# Mutations in a minibinder against a bacterial GNAT family acetyltransferase

The starting design is a 68-residue minibinder that lays an N-terminal loop and two helices against a bacterial GNAT family acetyltransferase. Every structure and effect on binding described here is a computed estimate, not a measurement.

Target sequence: MGVRQASLEDCEAVVALWESCALTRPWNDAESDFKQAVVGKTSDVLILEGNEQMVASAMVGFDGHRGWVYYLAVEPSRQKGGLGRQIMSAAEEYLREQGAAKIQLMVRSENSSACAFYKSLGYEQQPVLTFGRRLEP

Starting design: QYAFLRGMSDEELQRARFNVIEAYEERSEYYAEHGDTEGLERYAARFERLMAAIQAAFEENARARALD

This is the structural model for those sequences.
Amino acid sequence: MGVRQASLEDCEAVVALWESCALTRPWNDAESDFKQAVVGKTSDVLILEGNEQMVASAMVGFDGHRGWVYYLAVEPSRQKGGLGRQIMSAAEEYLREQGAAKIQLMVRSENSSACAFYKSLGYEQQPVLTFGRRLEP
Amino acid sequence: QYAFLRGMSDEELQRARFNVIEAYEERSEYYAEHGDTEGLERYAARFERLMAAIQAAFEENARARALD
């Protein structure tokens, strides 16, 4: 079981894993997100492999202020806290190496199992709201 | 290409299939609302490939049980 950085050839498989984990939305371009993360200087897509097969994935990036995690894809029945803990540990190490002092992520408010997972890793819910606006060309 | 499906249990495959179908339905509605016919075609082709891989993984599991 080991973590590697994705290459562009991993795109279709990783995006399919994200879809199979219900992580994609129609208004977001997951393939573009993947490719930009892989080619970015302070971003990446991490792949956890077991027996030479992908079993989990996460997108990580440092924006100069905070480390961020997106698309944490772990099949729920395979391991809550085992596989997820391993890939989050790799995400933390990556972001620490990029200079991030803090990692942030967003969870839908109704996703209680994801909230419980992150709390089990020592993450705290922050007392903030997020606001968004689509930027169209 | 979708090697991550191999080794999934039938229960895991059923969850993956449900999520992929949900993503397809939401994406198809989005592209249709925005008049994106090329997006619809591209996503339909991808959806068909992924669904076929999921079905193959189900069949592989069934074959493994038959050999026991």

In the binder's loop, Gln1 and Tyr2 hydrogen-bond to target Glu12, while Phe4 rests on target Ala16, Leu17 and Met54. The first helix runs from target Glu75 and Arg78, past Ser20, to Pro26 and Trp27. From the second helix, Arg46 and Arg49 form salt bridges with target Glu19 and Glu12. Each variant is made from and compared with the baseline, the best design so far.

1. What do glutamine 1 to lysine and phenylalanine 4 to isoleucine do to recognition of the target? Predicted recognition suffers badly. In the baseline, binder Gln1 hydrogen-bonds to target Glu12 and binder Phe4 covers a hydrophobic patch. The variant cannot be placed reliably, so its contacts are unknown, and this pair alone does not show which mutation is responsible.

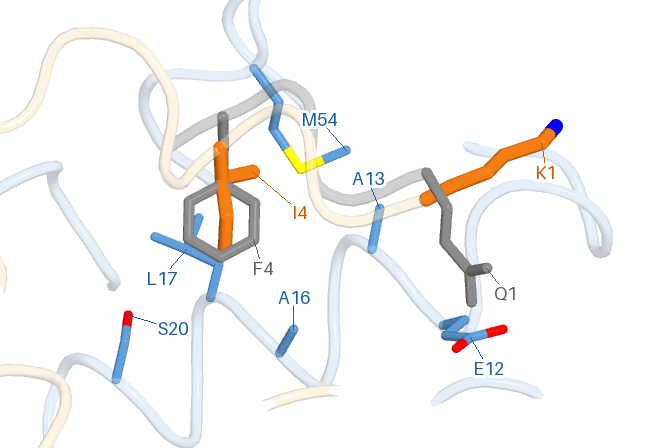
Glutamine 1 to lysine and phenylalanine 4 to isoleucine, with old side chains gray, new ones orange, and target residues including Glu12, Ala16 and Leu17 blue. Only one of the repeated predictions is pictured each time, with dashes for its possible hydrogen bonds; the text follows the consensus of the predictions, so the two can differ.

2. With methionine 8 to aspartate, would the binder hold the target more firmly? No, far less firmly, by prediction. Met8, in the binder's loop, only grazes target Arg78, and the variant has no dependable placement. That slight contact does not explain the loss, though a carboxylate may be unwelcome near target Glu75.

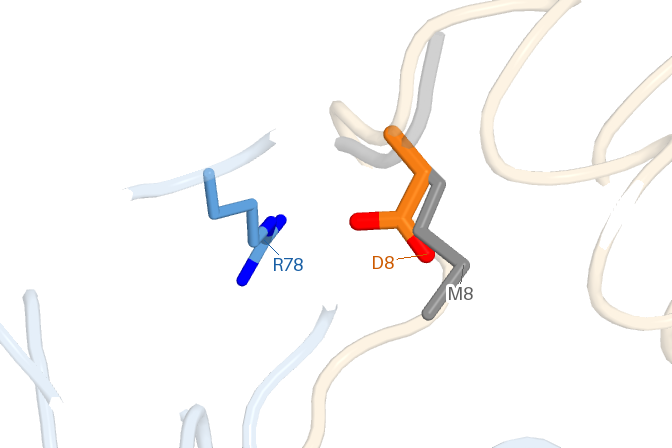
Methionine 8 to aspartate beside target Arg78, with the variant laid onto the earlier pose.

3. Should we expect glutamate 12 to lysine to boost binding? No, expect a steep decline. On the first helix, binder Glu12 hydrogen-bonds to target Ser77 and forms a salt bridge with Arg78. Lysine still lies against target Glu75 but loses both polar interactions and brings a positive charge close to Arg78. Repulsion there is a likely cause.

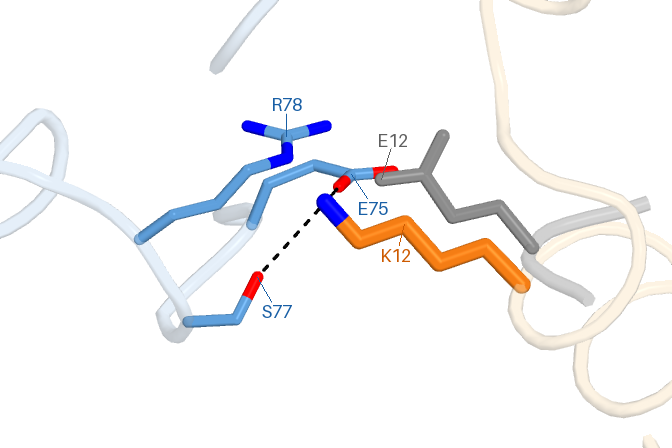
Binder glutamate 12 to lysine, with target Glu75, Ser77 and Arg78.

4. Is arginine 27 to methionine a gain, a loss or neutral for binding? A large predicted loss. Arg27, on the binder's first helix, leans on target Pro26 and hydrogen-bonds to the backbone of Arg25, Pro26 and Asn28. No trustworthy pose emerges with methionine, whose side chain cannot donate hydrogen bonds. This target loop seems to need a positively charged donor.

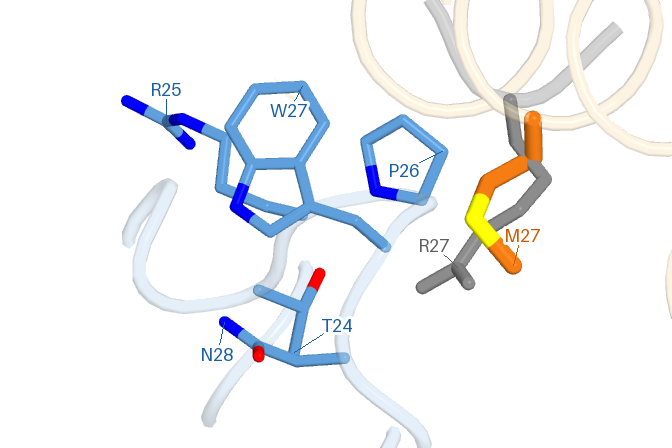
Arginine 27 to methionine at the target loop from Thr24 to Asn28.

5. How would binding shift if the binder took on phenylalanine 4 to isoleucine alone? It is predicted to weaken sharply. The ring lies on target Ala16, Leu17 and Met54, and with isoleucine the binder's position becomes uncertain. This mutation could therefore account for variant 1. Since isoleucine is also hydrophobic, the trouble is probably its shape, which branches right next to the backbone.

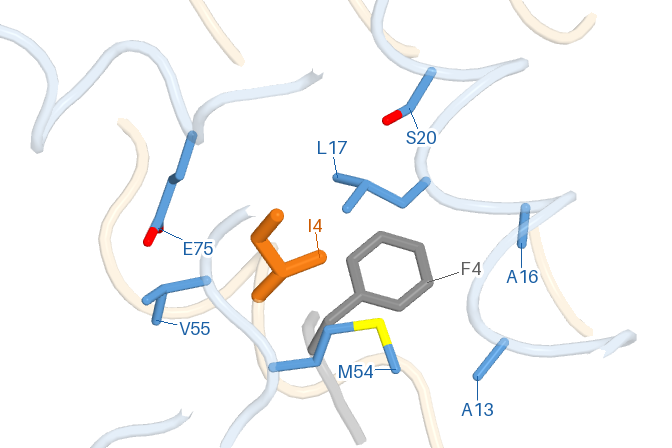
Phenylalanine 4 to isoleucine among target residues including Ala16, Leu17 and Met54.

6. Would tyrosine 2 to glutamine strengthen the binder's grip? No, the modelled grip is much weaker. Glutamine keeps this loop position's hydrogen bond to target Glu12 but loses the ring's packing against Glu12 and Ala16. Other contacts go too, including the salt bridge from binder Glu12 to target Arg78. The hydrogen bond alone appears insufficient.

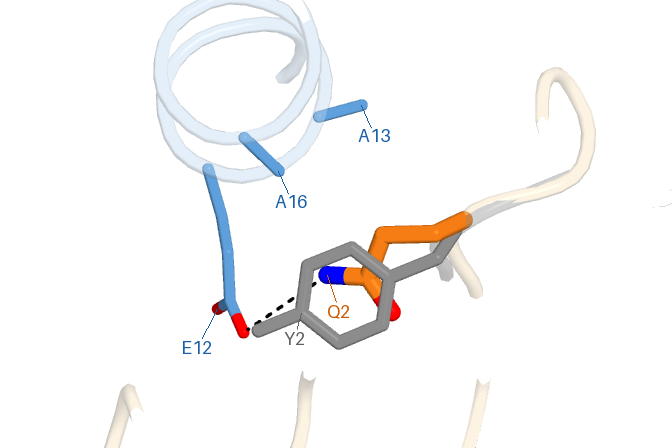
Tyrosine 2 to glutamine, with target Glu12, Ala13 and Ala16.

7. How does glutamate 22 to glutamine affect recognition? Predicted recognition improves. Neither residue at this position on the binder's first helix makes a lasting contact with the target, so contacts do not explain the gain. Removing a negative charge may help near a site rich in acidic residues. Gln22 joins the baseline.

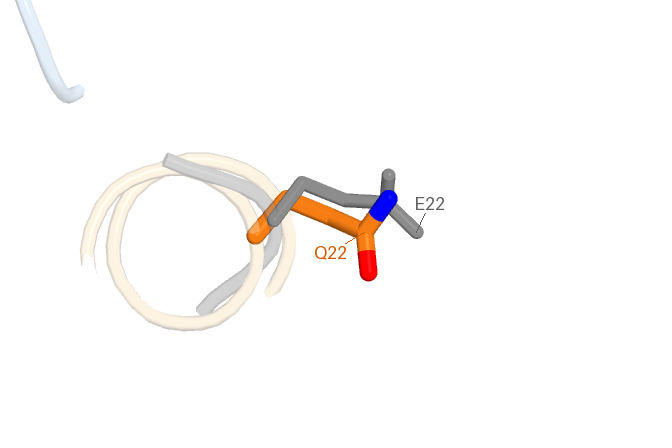
Glutamate 22 to glutamine, with no target residue close enough to draw.

8. Given alanine 3 to serine and glutamate 12 to glycine, would the binder hold on more firmly? Yes, more firmly in the prediction. Binder Ala3 only brushes target Gln53, whereas Ser3 sits against it, makes a backbone hydrogen bond to it, and also bonds to the backbone of target Met54. Binder Gly12 gives up the bonds to target Ser77 and Arg78 but removes a negative charge near Glu75. Binder Tyr2, Phe4 and Arg6 gain contacts too. A better-seated loop may be the reason, although neither mutation can be credited alone. Both are carried forward.

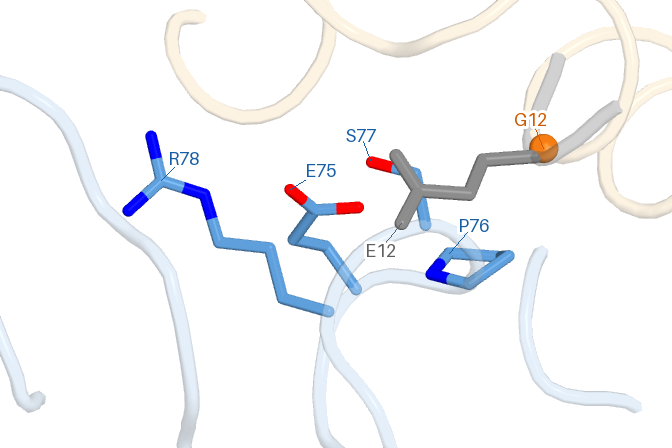
Binder glutamate 12 to glycine, with target Glu75, Pro76, Ser77 and Arg78.

9. Is a boost likely from arginine 6 to glutamine with glutamate 26 to arginine? No, expect little change. In the binder's loop, Gln6 keeps the backbone hydrogen bond to target Gln53 but loses the packing there and the bond to Asn51. On the first helix, Arg26 rests on target Pro26 as glutamate does, now near the like charge of target Arg25. Both positions seem tolerant, unless the effects cancel. The baseline stays.

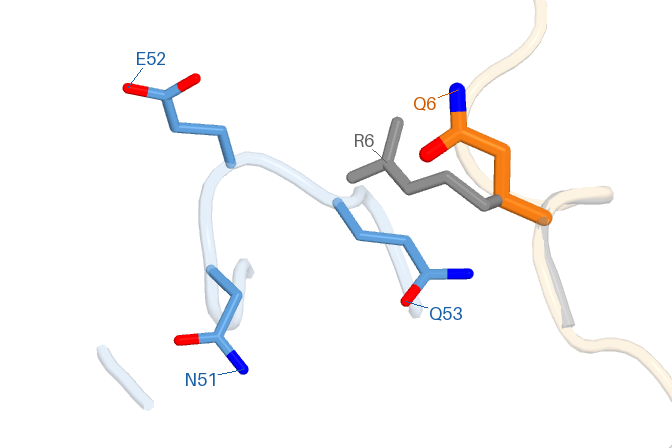
Arginine 6 to glutamine, with target Asn51, Glu52 and Gln53.

10. Does tyrosine 2 to arginine count as gain, loss or neutral? A heavy loss in predicted binding. Binder Tyr2 lies on target Glu12, Ala13 and Ala16. Arginine instead sits against target Glu49 and Glu52, forming a salt bridge with Glu49, and binder Ser3 loses its hold on target Gln53 and Met54. The new charge pair apparently comes at the cost of the loop's seating.

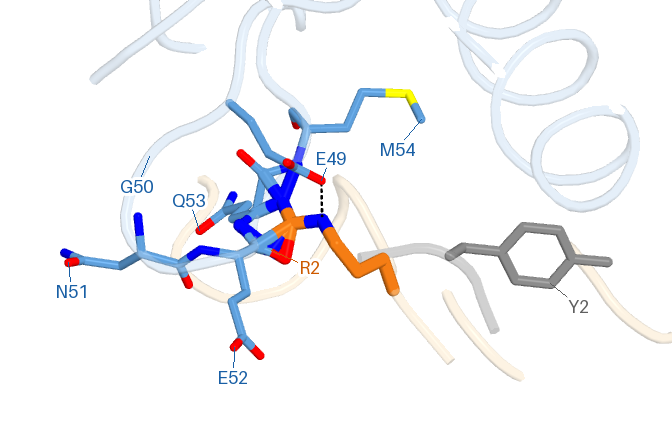
Tyrosine 2 to arginine beside target Glu49 through Met54, with the old binder laid onto the new pose.

11. Which way would binding move with methionine 8 to glutamine and glycine 12 to aspartate? It is predicted to stay about level. Binder Gln8 remains against target Glu75 and adds a hydrogen bond to it, but leaves Pro76. Binder Asp12 touches target Pro76 and bonds to the backbone of Ser77, while placing a negative charge near Glu75. Binder Arg15 and Ala16 lose packing, so gains and losses may balance. Neither mutation is kept.

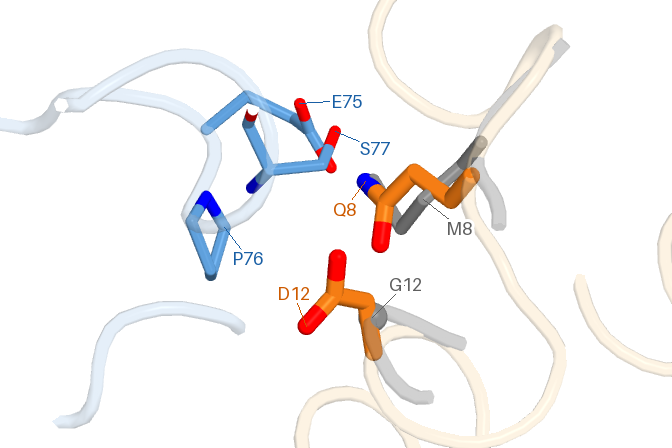
Methionine 8 to glutamine and glycine 12 to aspartate, with target Glu75, Pro76 and Ser77.

12. Would tyrosine 43 to threonine with arginine 49 to tyrosine tighten the grip? No, the predicted grip weakens. On the binder's second helix, the short Thr43 loses tyrosine's hydrogen bond and packing with target Glu19, and Tyr49 only skims target Glu12, where arginine forms a salt bridge. Binder Arg27 picks up target Glu19 and Thr24, but the N-terminal loop sheds contacts. Losing either partner for these glutamates could explain the decline.

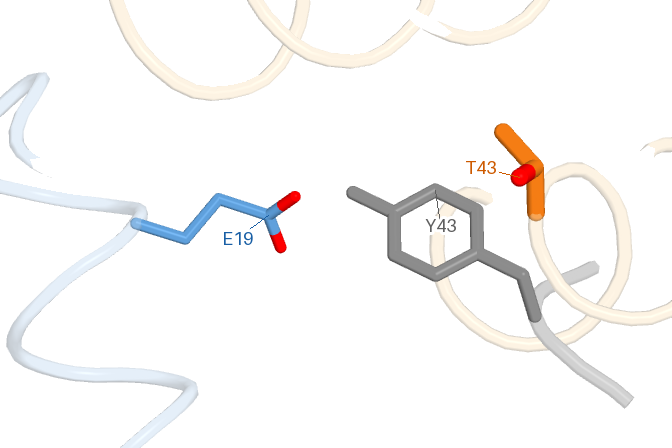
Tyrosine 43 to threonine beside target Glu19.

13. What is the effect of tyrosine 31 to leucine on recognition? Computed recognition improves. Neither side chain, on the binder's first helix, touches the target consistently, so the contacts offer no explanation. An effect on the binder's own fold is possible, as leucine favors helices. Leu31 enters the baseline.

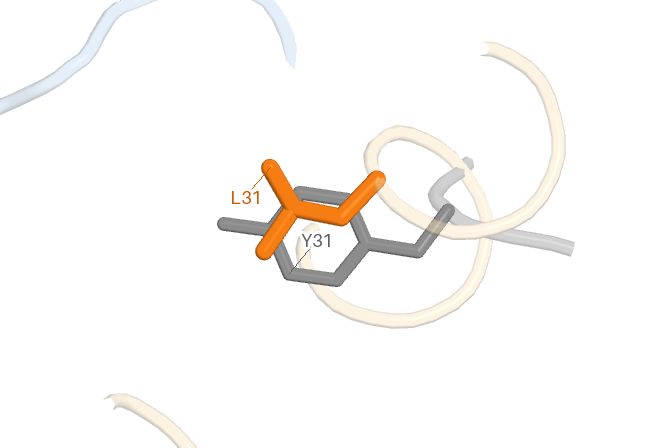
Tyrosine 31 to leucine, with no target residue near enough to show.

14. If the binder carried methionine 8 to serine and arginine 46 to valine, would it hold more firmly? No, the predicted hold is far looser. Binder Met8 rests on target Glu75, while Arg46, on the second helix, forms salt bridges with target Glu19 and Glu31. The variant has no reliable pose. Valine's inability to pair with those acids is a plausible cause, but serine may contribute.

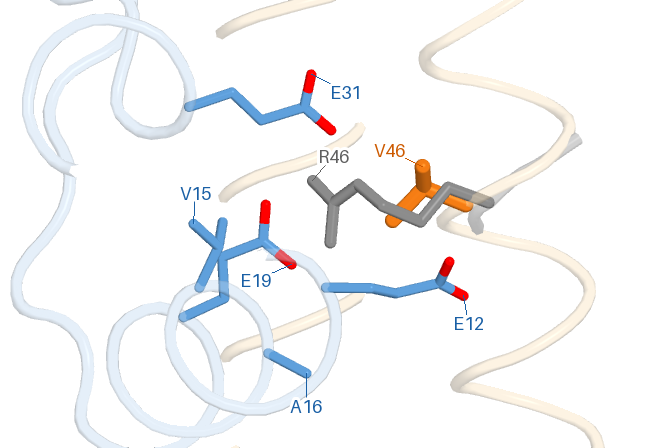
Arginine 46 to valine near target Glu12, Glu19 and Glu31, with the variant laid onto the earlier pose.

15. Should arginine 27 to lysine boost binding? No, expect about the same. Binder Lys27 gives up the salt bridge that arginine makes with target Asp29 in this baseline, yet stays against Pro26 and hydrogen-bonds to the backbone of Pro26 and Asn28. Set beside methionine in variant 4, this suggests that either positive donor can serve the target loop. The baseline keeps arginine.

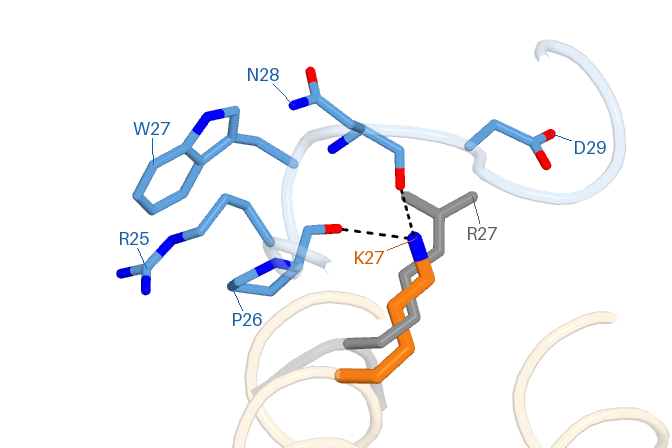
Arginine 27 to lysine at the target loop from Arg25 to Asp29.

16. Gain, loss or neutral: where does phenylalanine 4 to histidine with valine 20 to tryptophan fall? A predicted loss. Binder His4 stays on target Ala16 and Leu17 and hydrogen-bonds to Ser20. On the first helix, Trp20 keeps valine's contacts with target Glu19 and Ser20 and also reaches Ala16. However, binder Leu50 leaves target Ala16, and binder Ser3 loses its backbone bond to target Gln53. A polar ring on the hydrophobic patch, crowding by tryptophan, or both may be to blame.

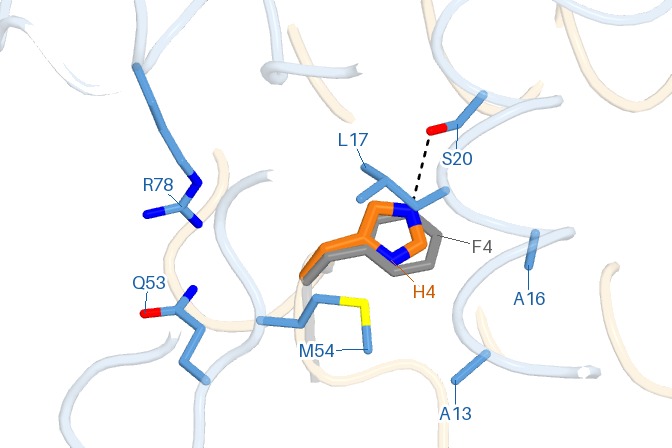
Phenylalanine 4 to histidine among target residues including Ala16, Leu17 and Ser20.

17. How would binding respond to phenylalanine 4 to leucine? It is expected to hardly shift. Binder Leu4 still covers target Ala16 and Leu17, though not Ser20, and its backbone hydrogen bond moves from target Arg78 to Gln53. Binder Ser3 loses contact with Gln53, and binder Arg6 trades target Asn51 for Glu52. Leucine branches farther from the backbone than isoleucine, which supports shape as the issue in variant 5. Phe4 stays.

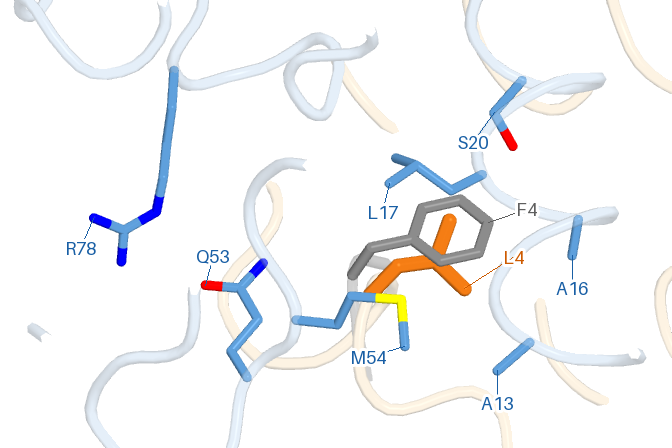
Phenylalanine 4 to leucine among target residues including Ala16, Leu17, Gln53 and Arg78.

18. Would arginine 15 to glutamate with glutamate 26 to aspartate strengthen the grip? No, it weakens greatly in the prediction. Binder Arg15 and Glu26 support the first helix on target Pro76 and Pro26 respectively, and neither replacement keeps a stable contact. Reversing the charge near target Glu75 may repel the helix, and aspartate may be too short, but the two effects cannot be separated.

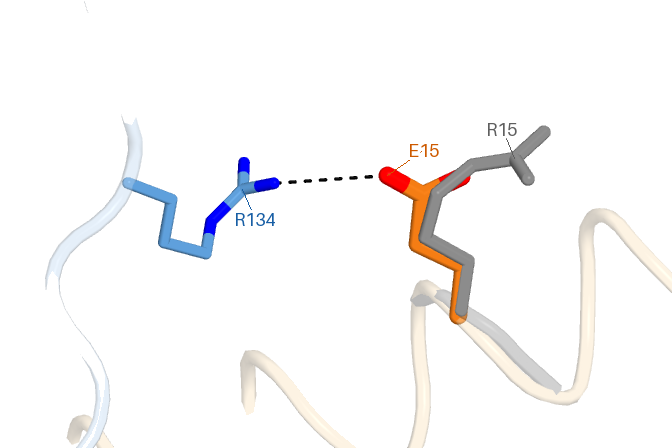
Arginine 15 to glutamate near target Arg134, with the old binder laid onto the new pose.

19. What does arginine 6 to isoleucine mean for recognition? Predicted recognition looks essentially the same. Binder Ile6 keeps the backbone hydrogen bond to target Gln53 while losing the packing there and the bonds to Asn51 and Arg78. Binder Phe4 gains contact with target Met54, and binder Ser3 loses its backbone bond to Gln53. As in variant 9, position 6 seems to work mainly through its backbone. The baseline is unchanged.

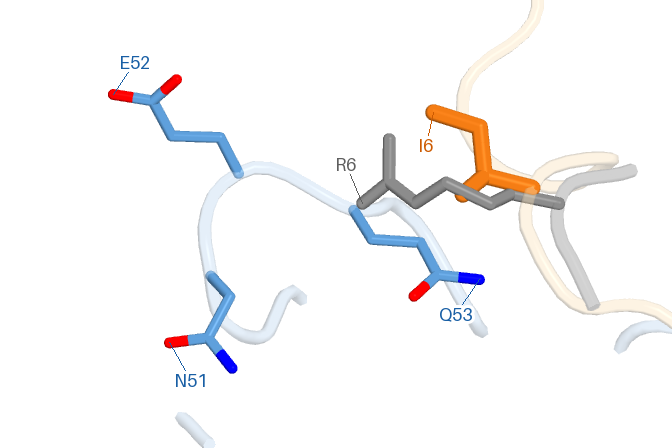
Arginine 6 to isoleucine, with target Asn51, Glu52 and Gln53.

The best design overall is variant 13, which is predicted to bind far better than the start and has a confidently modelled interface. It carries alanine 3 to serine, glutamate 12 to glycine, glutamate 22 to glutamine and tyrosine 31 to leucine.

Final design: QYSFLRGMSDEGLQRARFNVIQAYEERSEYLAEHGDTEGLERYAARFERLMAAIQAAFEENARARALD

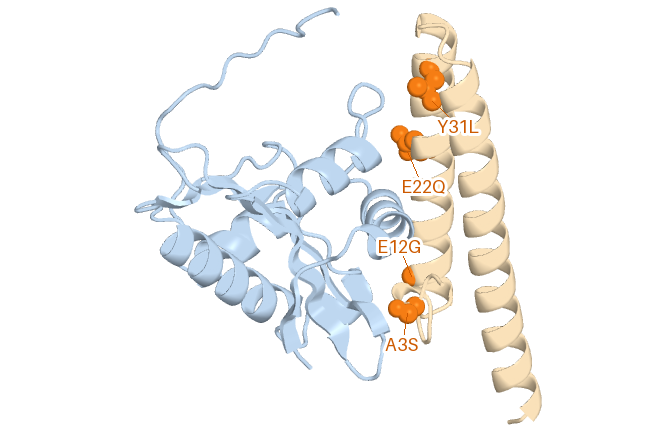
The final complex, with the target pale blue, the binder pale orange and the side chains that differ from the start as orange spheres.

Against this target, the predictions favor a closely seated N-terminal loop. That means tyrosine at binder position 2, over target Glu12, Ala13 and Ala16, and phenylalanine or leucine at position 4, over target Ala16 and Leu17. Serine at position 3, beside target Gln53, is favored in combination with glycine at position 12. Position 6 accepts quite different side chains.

Along the helices, they favor arginine or lysine at position 27 to bond with the target backbone around Pro26. Paired mutations also argue, less directly, for keeping binder Arg15 against target Pro76, and binder Tyr43, Arg46 and Arg49 facing target Glu19, Glu31 and Glu12. Away from direct contact, binder Gln22 and Leu31 are preferred.

The predictions warn against glutamine or arginine at binder position 2, isoleucine at 4, aspartate at 8, lysine at 12 and methionine at 27. Although the site is acidic, positive charge appears useful only where it meets a suitable partner without unseating the loop.